# Side-chain changes in a minibinder against an LptF/LptG family permease

Target, a Gammaproteobacteria LptF/LptG family permease (possibly just one domain): MWHRQGDEYIHINAVQPGGKLTGVTRYVFDDQQRLLRSSFAQQALYQDGYWLLEDVVYTDLQERSTSTAQASSERWDVEISPQ

Starting binder, 94 residues: QKYLDENDVTKEAALELFRQHRKNYRKQKAYFRANGYPVDDGEDEMPFPPPVARAIKNNLRGMSLSDLKKLAKQLKKEGLTVGYRIVQQVIDAR

The predicted pose of the binder on its target:
Amino acid sequence: MWHRQGDEYIHINAVQPGGKLTGVTRYVFDDQQRLLRSSFAQQALYQDGYWLLEDVVYTDLQERSTSTAQASSERWDVEISPQ
Amino acid sequence: QKYLDENDVTKEAALELFRQHRKNYRKQKAYFRANGYPVDDGEDEMPFPPPVARAIKNNLRGMSLSDLKKLAKQLKKEGLTVGYRIVQQVIDAR
């Protein structure tokens, strides 16, 4: 499944009961339609009005380099229903 | 030209992007397997959606033909088939 919102394209491997997504990949584009960032989250858990991405790995393509960063969690404001 | 635009991607940056893409897919397959979900064992890489593939090609167009050919050779050596196909398409359009 995938979803488009703003300058992001989102791919989700599975939607699970109880407000859970697994295998969330986000692609962020710049204003010249180049890939700016790719990120992969192991899962997303629905909170009160937002999603919490968990175990996120980022690949940033800014300034002519690719850097990898990690976060244990990230708040994600996306218009995807927990249902 | 030896001087790249600050928005251009380097060969090393593109290579890391494709490596991470395969690593992410492998990680998700391992998660699915561990939790009893169906896993497609026939593919080791997931293709990029067309809009994403086009965006990646836009990143690559700033590279020299020499660097594109070196990148394609390394991707093929590492078995990164999705990345190889994308880079070869950029080469073929030159």
């Amino acid at each position: 499944m995938w979803h488009r919102q703003g300058d992001e394209y989102i791919h989700i491997n599975a939607v699970q009961p109880g407000g859970k997504l697994t295998g969330v990949t986000r692609y962020v584009f710049d204003d010249q339609q180049r890939l700016l960032r790719s990120s992969f989250a192991q899962q997303a858990l629905y909170q009160d009005g937002y999603w919490l991405l968990e175990d996120v790995v980022y690949t940033d393509l800014q300034e002519r380099s690719t850097s990898t960063a990690q976060a244990s969690s990230e708040r994600w404001d996306v218009e995807i229903s927990p249902q | 030209q030896k001087y790249l635009d600050e928005n251009d991607v380097t060969k090393e940056a593109a290579l890391e992007l494709f490596r991470q893409h395969r690593k992410n897919y492998r990680k998700q397959k391992a998660y699915f397997r561990a939790n009893g979900y169906p896993v497609d064992d026939g593919e080791d890489e997931m293709p990029f959606p067309p809009p994403v593939a086009r965006a990646i090609k836009n990143n690559l167009r700033g590279m020299s033909l020499s660097d594109l050919k070196k990148l394609a050779k390394q991707l093929k050596k590492e078995g990164l088939t999705v990345g190889y196909r994308i880079v070869q398409q950029v080469i073929d359009a030159r």

The target's site was largely a face of β-strands bearing aromatic residues (Trp2, Tyr9, Tyr27, Phe29, Phe40) and polar ones (His11, Asn13), bordered by loops carrying Arg34, Leu35 and Leu61. The binder met it with two helices and their connecting loop.

Nothing here was measured: the structures were predicted, and every effect on binding was a judgment from how a model rated the interface. Each mutant was compared with the parent sequence, the best design up to that point.

## Valine 52 to methionine

Methionine at binder position 52 made predicted binding much weaker. From helix 2, Val52 had nestled against target Tyr9, Tyr27 and Phe29, whereas the mutant could not be placed reliably. A longer side chain may not have fitted among these rings.

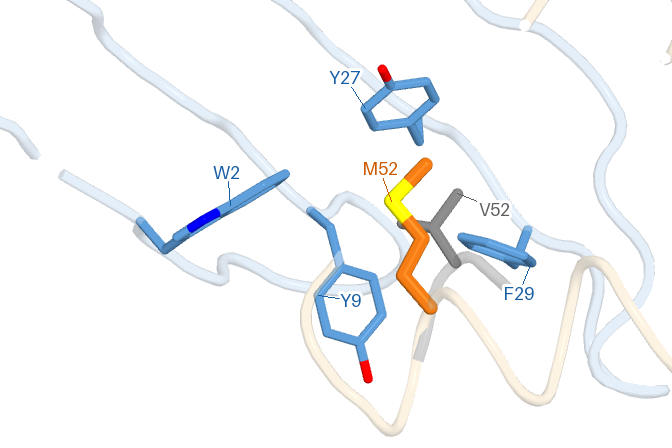
Valine 52 to methionine near target Trp2, Tyr9, Tyr27 and Phe29, with the old side chain gray, the new one orange and target residues blue. Here and below, any dashes link polar atoms that lie close in one sampled model; only those that persist from model to model count as bonds in the text.

## Valine 9 to tryptophan

With tryptophan replacing binder Val9 in helix 1, the modelled interface deteriorated sharply. The valine had rested on target Leu61, and the mutant had no dependable docking arrangement. The bulky indole probably needed more room than this spot offered.

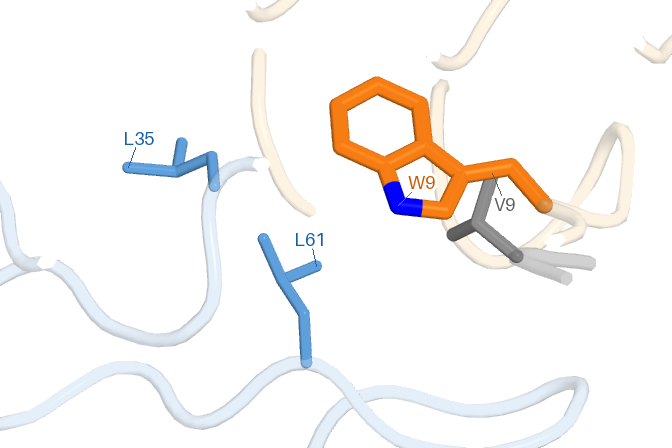
Valine 9 to tryptophan beside target Leu35 and Leu61.

## Asparagine 58 to glutamine

Lengthening binder Asn58 to glutamine was predicted to destabilize the complex greatly. This helix 2 asparagine had hydrogen-bonded to the backbone of target Gln33 and leaned on Arg34. The mutant's placement was uncertain, perhaps because an extra methylene carried the amide past its partner.

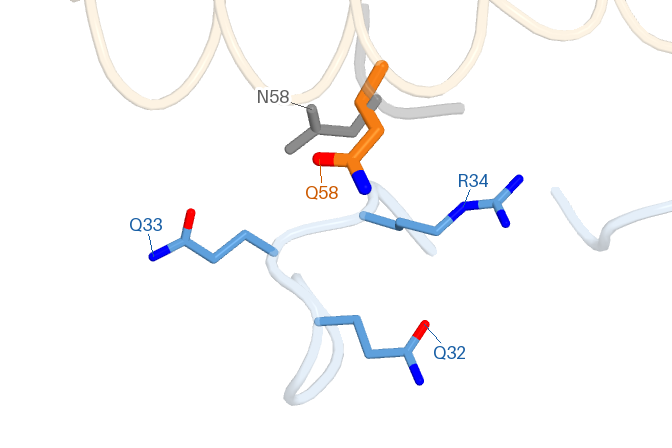
Asparagine 58 to glutamine near target Gln32, Gln33 and Arg34.

## Glutamate 16 to arginine and glycine 62 to aspartate

The mutant carrying Arg16 and Asp62 was far more likely to bind, by the model, and became the parent sequence. In helix 1, Glu16 had lain against target Thr66, whereas Arg16 hydrogen-bonded to the backbone of target Asp60 and Glu63. Arginine's long reach and hydrogen-bond donors plausibly suited this acidic stretch.

Binder Ala13 also gained contact with target Leu61, and binder Leu17 with target Thr59, though Ala13 lost its bond to Thr66. Neither residue at position 62, in helix 2, touched the target consistently, but the paired changes could not be credited separately.

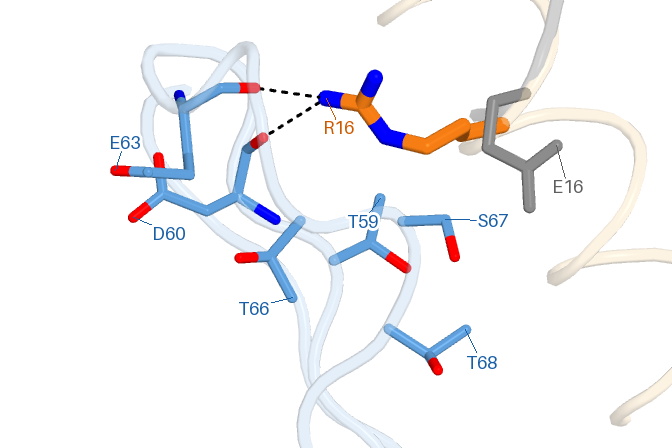
Glutamate 16 to arginine among target Thr59, Asp60, Glu63 and Thr66.

## Asparagine 24 to alanine

Trimming binder Asn24 to alanine weakened the modelled interaction. Both residues touched target Phe40 from helix 1. Elsewhere, some contacts formed, but binder Arg16 lost its bond to target Asp60 and binder Leu17 left Thr59, suggesting that the helix sat differently.

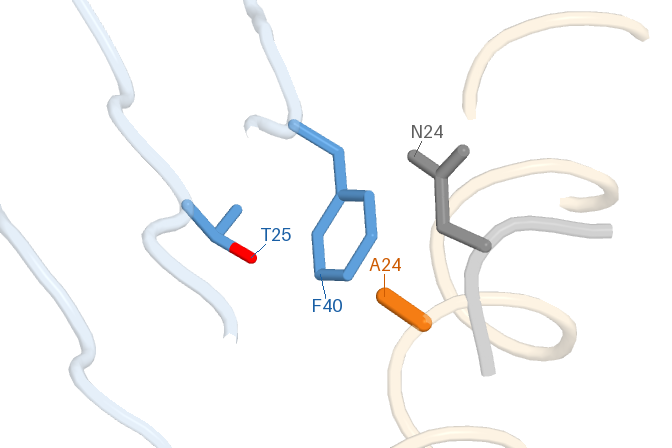
Asparagine 24 to alanine beside target Thr25 and Phe40.

## Alanine 55 to tryptophan and asparagine 59 to glutamine

Introducing Trp55 and Gln59 into helix 2 left the binder much less likely to bind, by the model. Ala55 had fitted against target Phe29, Arg34 and Leu35, while Asn59 had bonded to the Leu35 backbone. No trustworthy arrangement emerged for the mutant. Crowding by tryptophan, overreach by glutamine, or both could have been responsible.

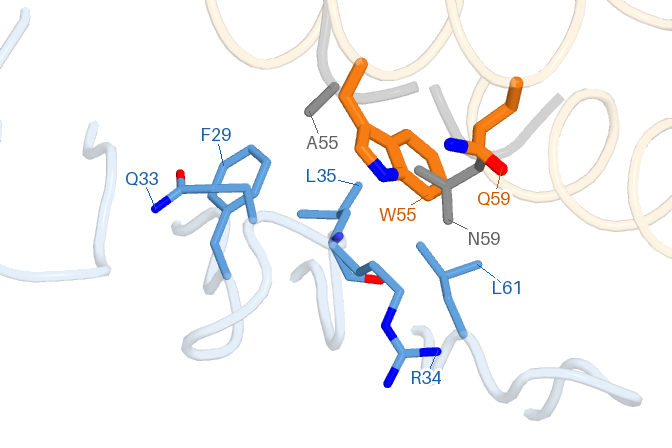
Alanine 55 to tryptophan and asparagine 59 to glutamine near target Phe29, Arg34 and Leu35.

## Glutamate 43 to valine

Valine in place of binder Glu43 left predicted binding essentially unchanged, and it was not kept. Neither side chain at this loop position engaged the target consistently, which likely explained why removing the charge mattered so little.

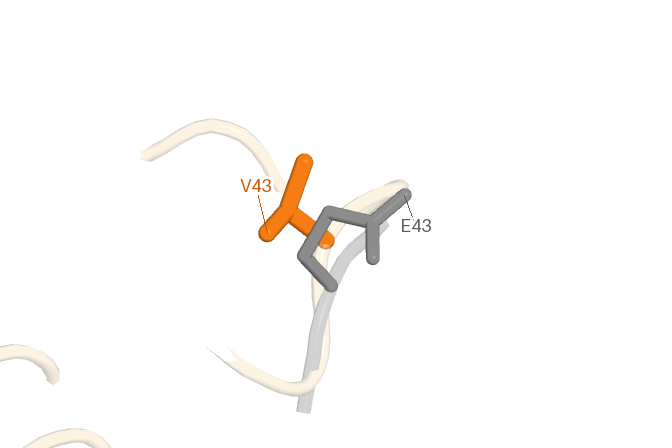
Glutamate 43 to valine, with no target residue near enough to draw.

## Phenylalanine 48 to tyrosine

The modelled interface deteriorated when Phe48, in the binder's loop, became tyrosine. Either ring lay against target Tyr27, while binder Asn59 gained target Leu61 and binder Lys27 lost target Gln42. These contacts gave no clear explanation, though the added hydroxyl may have been poorly accommodated.

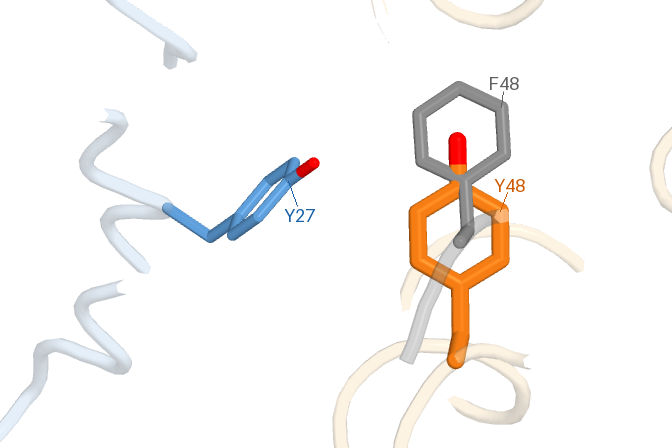
Phenylalanine 48 to tyrosine beside target Tyr27.

## Valine 52 to isoleucine

Isoleucine at binder position 52 gave weaker predicted binding. It kept valine's contacts with target Tyr9, Tyr27 and Phe29, but binder Leu17 lost target Thr59 and Leu61, and Arg16 traded its bond to target Asp60 for one to Thr66. As with methionine, the extra bulk may have disturbed the binder's seating.

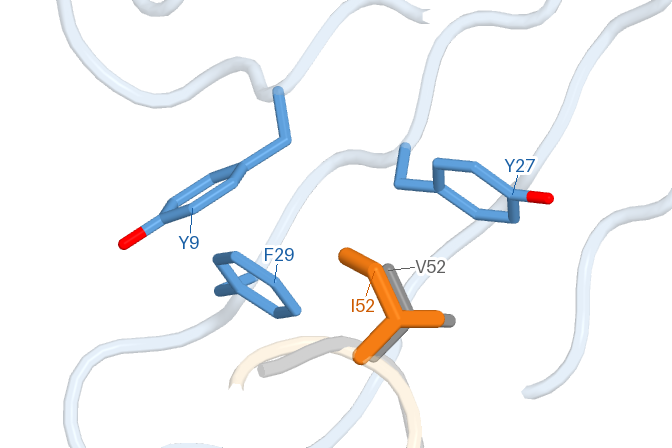
Valine 52 to isoleucine among target Tyr9, Tyr27 and Phe29.

## Arginine 16 to glutamate and asparagine 24 to lysine

Restoring Glu16 while introducing Lys24 made the modelled interaction far weaker. Lys24 kept target Phe40 and added hydrogen bonds to Ser38 and Thr59, but Glu16 returned to Thr66 without arginine's backbone bonds. The binder shifted, and its Ala13 and Leu17 lost target Leu61 and Thr59, respectively. New hydrogen bonds were thus no guarantee of improvement.

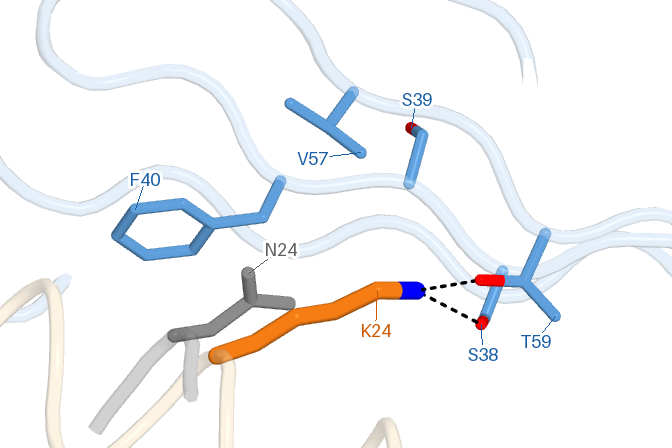
Asparagine 24 to lysine near target Ser38, Phe40 and Thr59.

## Arginine 16 to glutamate and proline 49 to glutamate

Glutamates at binder positions 16 and 49 were predicted to destabilize the complex severely. Glu16 again lacked the backbone bonds. In the loop, Pro49 had touched target Tyr9, whereas Glu49 touched Trp2. Both mutants that removed Arg16 had fared poorly, hinting at its value, but neither isolated it.

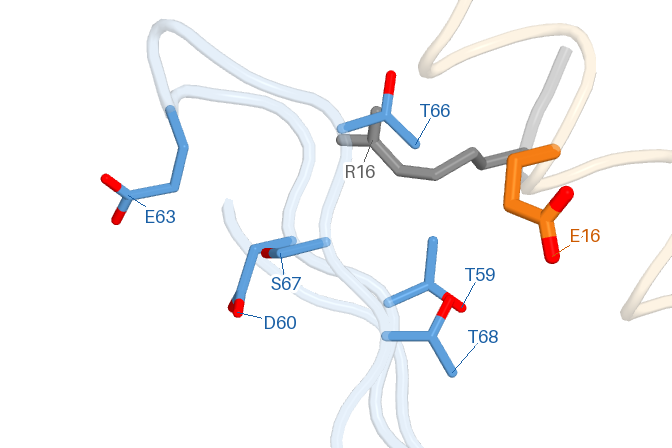
Arginine 16 to glutamate among target Thr59, Asp60, Glu63 and Thr66.

## Leucine 17 to isoleucine

Changing binder Leu17 to isoleucine improved the modelled interface, and this mutant became the parent sequence. From helix 1, leucine had contacted target Leu35, Thr59 and Leu61. Isoleucine kept Leu61 and met Ser38 as the binder shifted.

Binder Gln20 now reached target Phe40, His21 reached target Trp2, and Asn24 left Phe40 to hydrogen-bond with target Asn13. Arg16 lost its bond to target Asp60. Branching closer to the backbone may have let the helix settle more favorably across the strands.

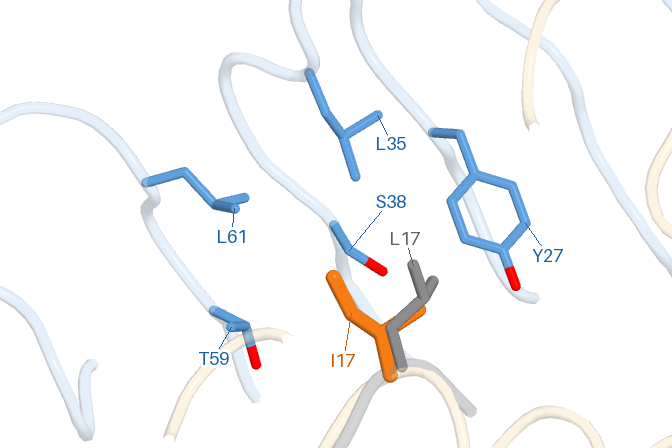
Leucine 17 to isoleucine near target Leu35, Ser38, Thr59 and Leu61, with the old binder overlaid on the new pose.

## Proline 49 to phenylalanine

Predicted binding fell steeply with phenylalanine replacing binder Pro49. Both residues contacted target Trp2 and Tyr9, but binder Ile17 lost Ser38, His21 lost Trp2, and Asn24 exchanged its Asn13 bond for contact with Phe40. Proline's compact, rigid ring may have held the loop in a shape that supported helix 1.

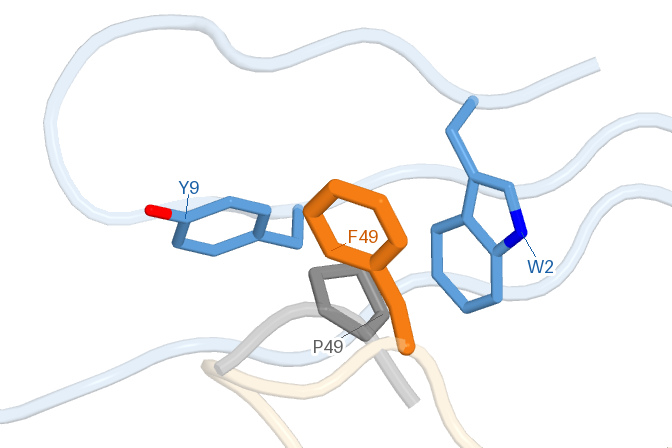
Proline 49 to phenylalanine beside target Trp2 and Tyr9.

## Valine 9 to isoleucine

Swapping binder Val9 for isoleucine made no appreciable difference to the modelled interaction, so valine stayed. Val9 by now rested on target Arg64, as did isoleucine. A modest enlargement seemed tolerable here, unlike the earlier tryptophan.

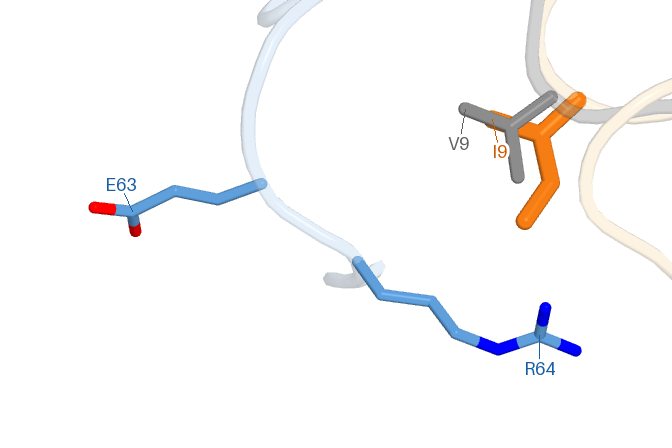
Valine 9 to isoleucine near target Glu63 and Arg64.

## Asparagine 24 to aspartate

With aspartate at binder position 24, binding became far less likely, by the model. Asn24 had hydrogen-bonded to target Asn13 and Thr25, and the mutant could not be docked with confidence. Aspartate has nearly the same shape, so its charge or inability to donate hydrogen bonds was the likely problem.

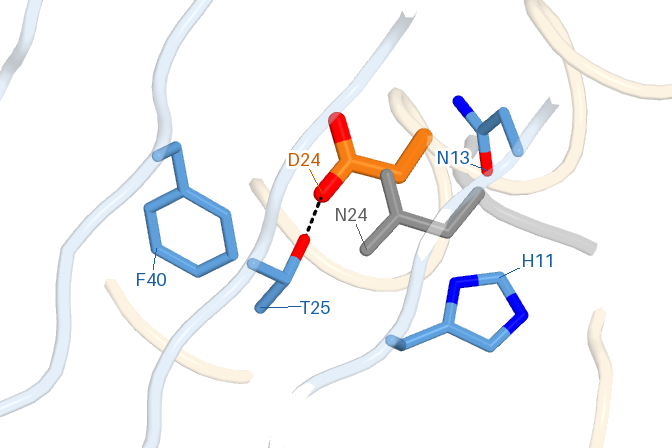
Asparagine 24 to aspartate near target His11, Asn13, Thr25 and Phe40.

## Asparagine 24 to isoleucine and aspartate 62 to arginine

Combining Ile24 with Arg62 greatly weakened predicted binding. The binder's position became uncertain. Isoleucine could not reproduce Asn24's hydrogen bonds, and in the parent sequence Asp62 now formed a salt bridge with target Arg34, which another arginine might repel. Either change could have contributed.

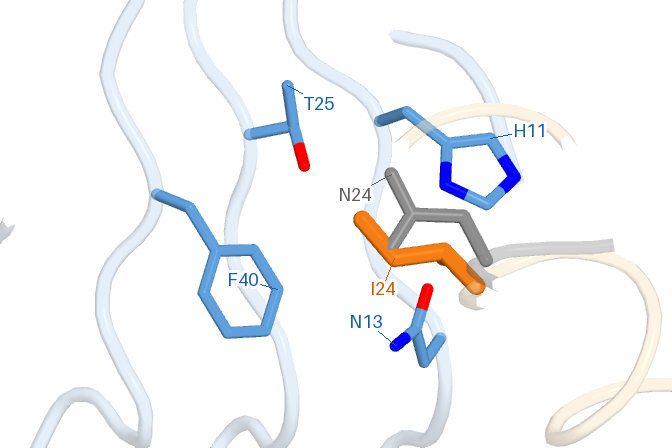
Asparagine 24 to isoleucine near target Asn13 and Thr25, with the mutant overlaid on the earlier design's pose.

## Asparagine 24 to tyrosine and glutamine 28 to glutamate

The modelled interface deteriorated markedly with Tyr24 and Glu28 in helix 1. Tyr24 lay against target Phe40 instead of bonding to Asn13 and Thr25. Glu28 retained Gln28's hydrogen bond to target His11, but lost its packing there and its bond to the Met1 backbone. Removing amide donors may have been costly at either position.

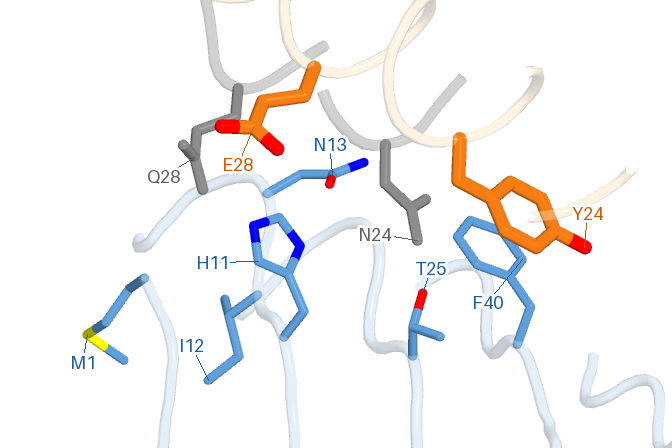
Asparagine 24 to tyrosine and glutamine 28 to glutamate near target Met1, His11, Asn13, Thr25 and Phe40.

## Phenylalanine 48 to arginine

Arginine in place of binder Phe48 was predicted to destabilize the complex drastically. Phenylalanine had lain against target Tyr27, and the mutant found no convincing placement. Together with the tyrosine result, this suggested a preference for a wholly nonpolar ring.

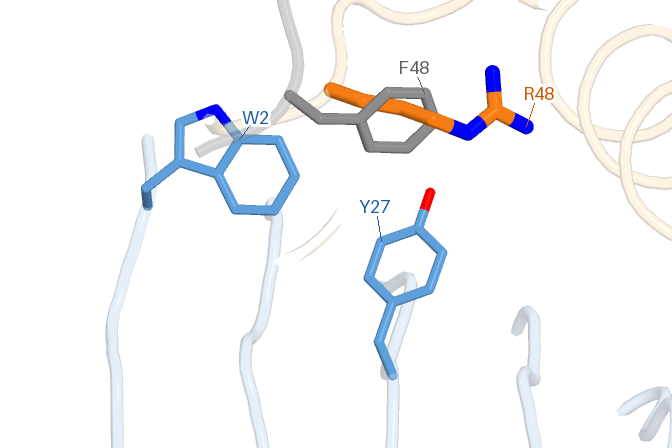
Phenylalanine 48 to arginine near target Trp2 and Tyr27.

## The final design

The best design combined glutamate 16 to arginine, leucine 17 to isoleucine and glycine 62 to aspartate. Its interface was confidently modelled, and its predicted binding was far stronger than the starting binder's.

Final sequence: QKYLDENDVTKEAALRIFRQHRKNYRKQKAYFRANGYPVDDGEDEMPFPPPVARAIKNNLRDMSLSDLKKLAKQLKKEGLTVGYRIVQQVIDAR

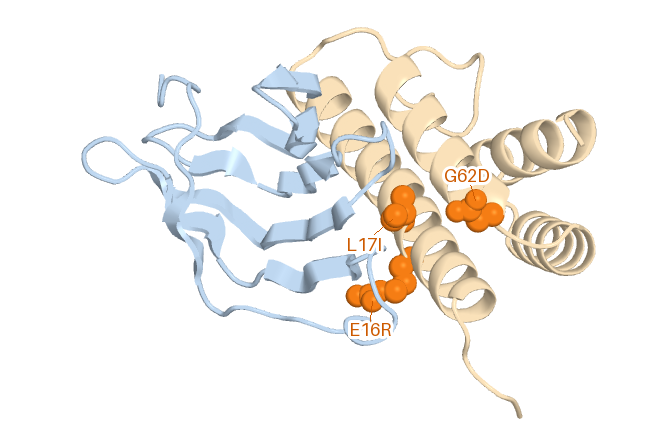
The final complex, with the target pale blue, the binder pale orange and side chains differing from the start as orange spheres.

## What this target wants from a binder

Against the target's aromatic residues, the predictions favored closely fitting nonpolar side chains: binder Phe48 on Tyr27, Pro49 on Trp2 and Tyr9, and Val52 among Tyr9, Tyr27 and Phe29. Along helix 1, they favored Ile17 against target Ser38 and Leu61.

The favored polar contacts came from neutral amides of the right length, with binder Asn24 bonding to target Asn13 and Thr25, and Asn58 to the Gln33 backbone. Support for Gln28, Ala55 and Asn59 came only from paired changes. The same held for Arg16, which ended up bonded to target Thr59 and the Ser67 backbone, and for Asp62 opposite target Arg34.

The predictions argued against added bulk at binder positions 49 and 52, tryptophan at 9, polar groups at 48, a longer amide at 58, and every tested replacement of Asn24.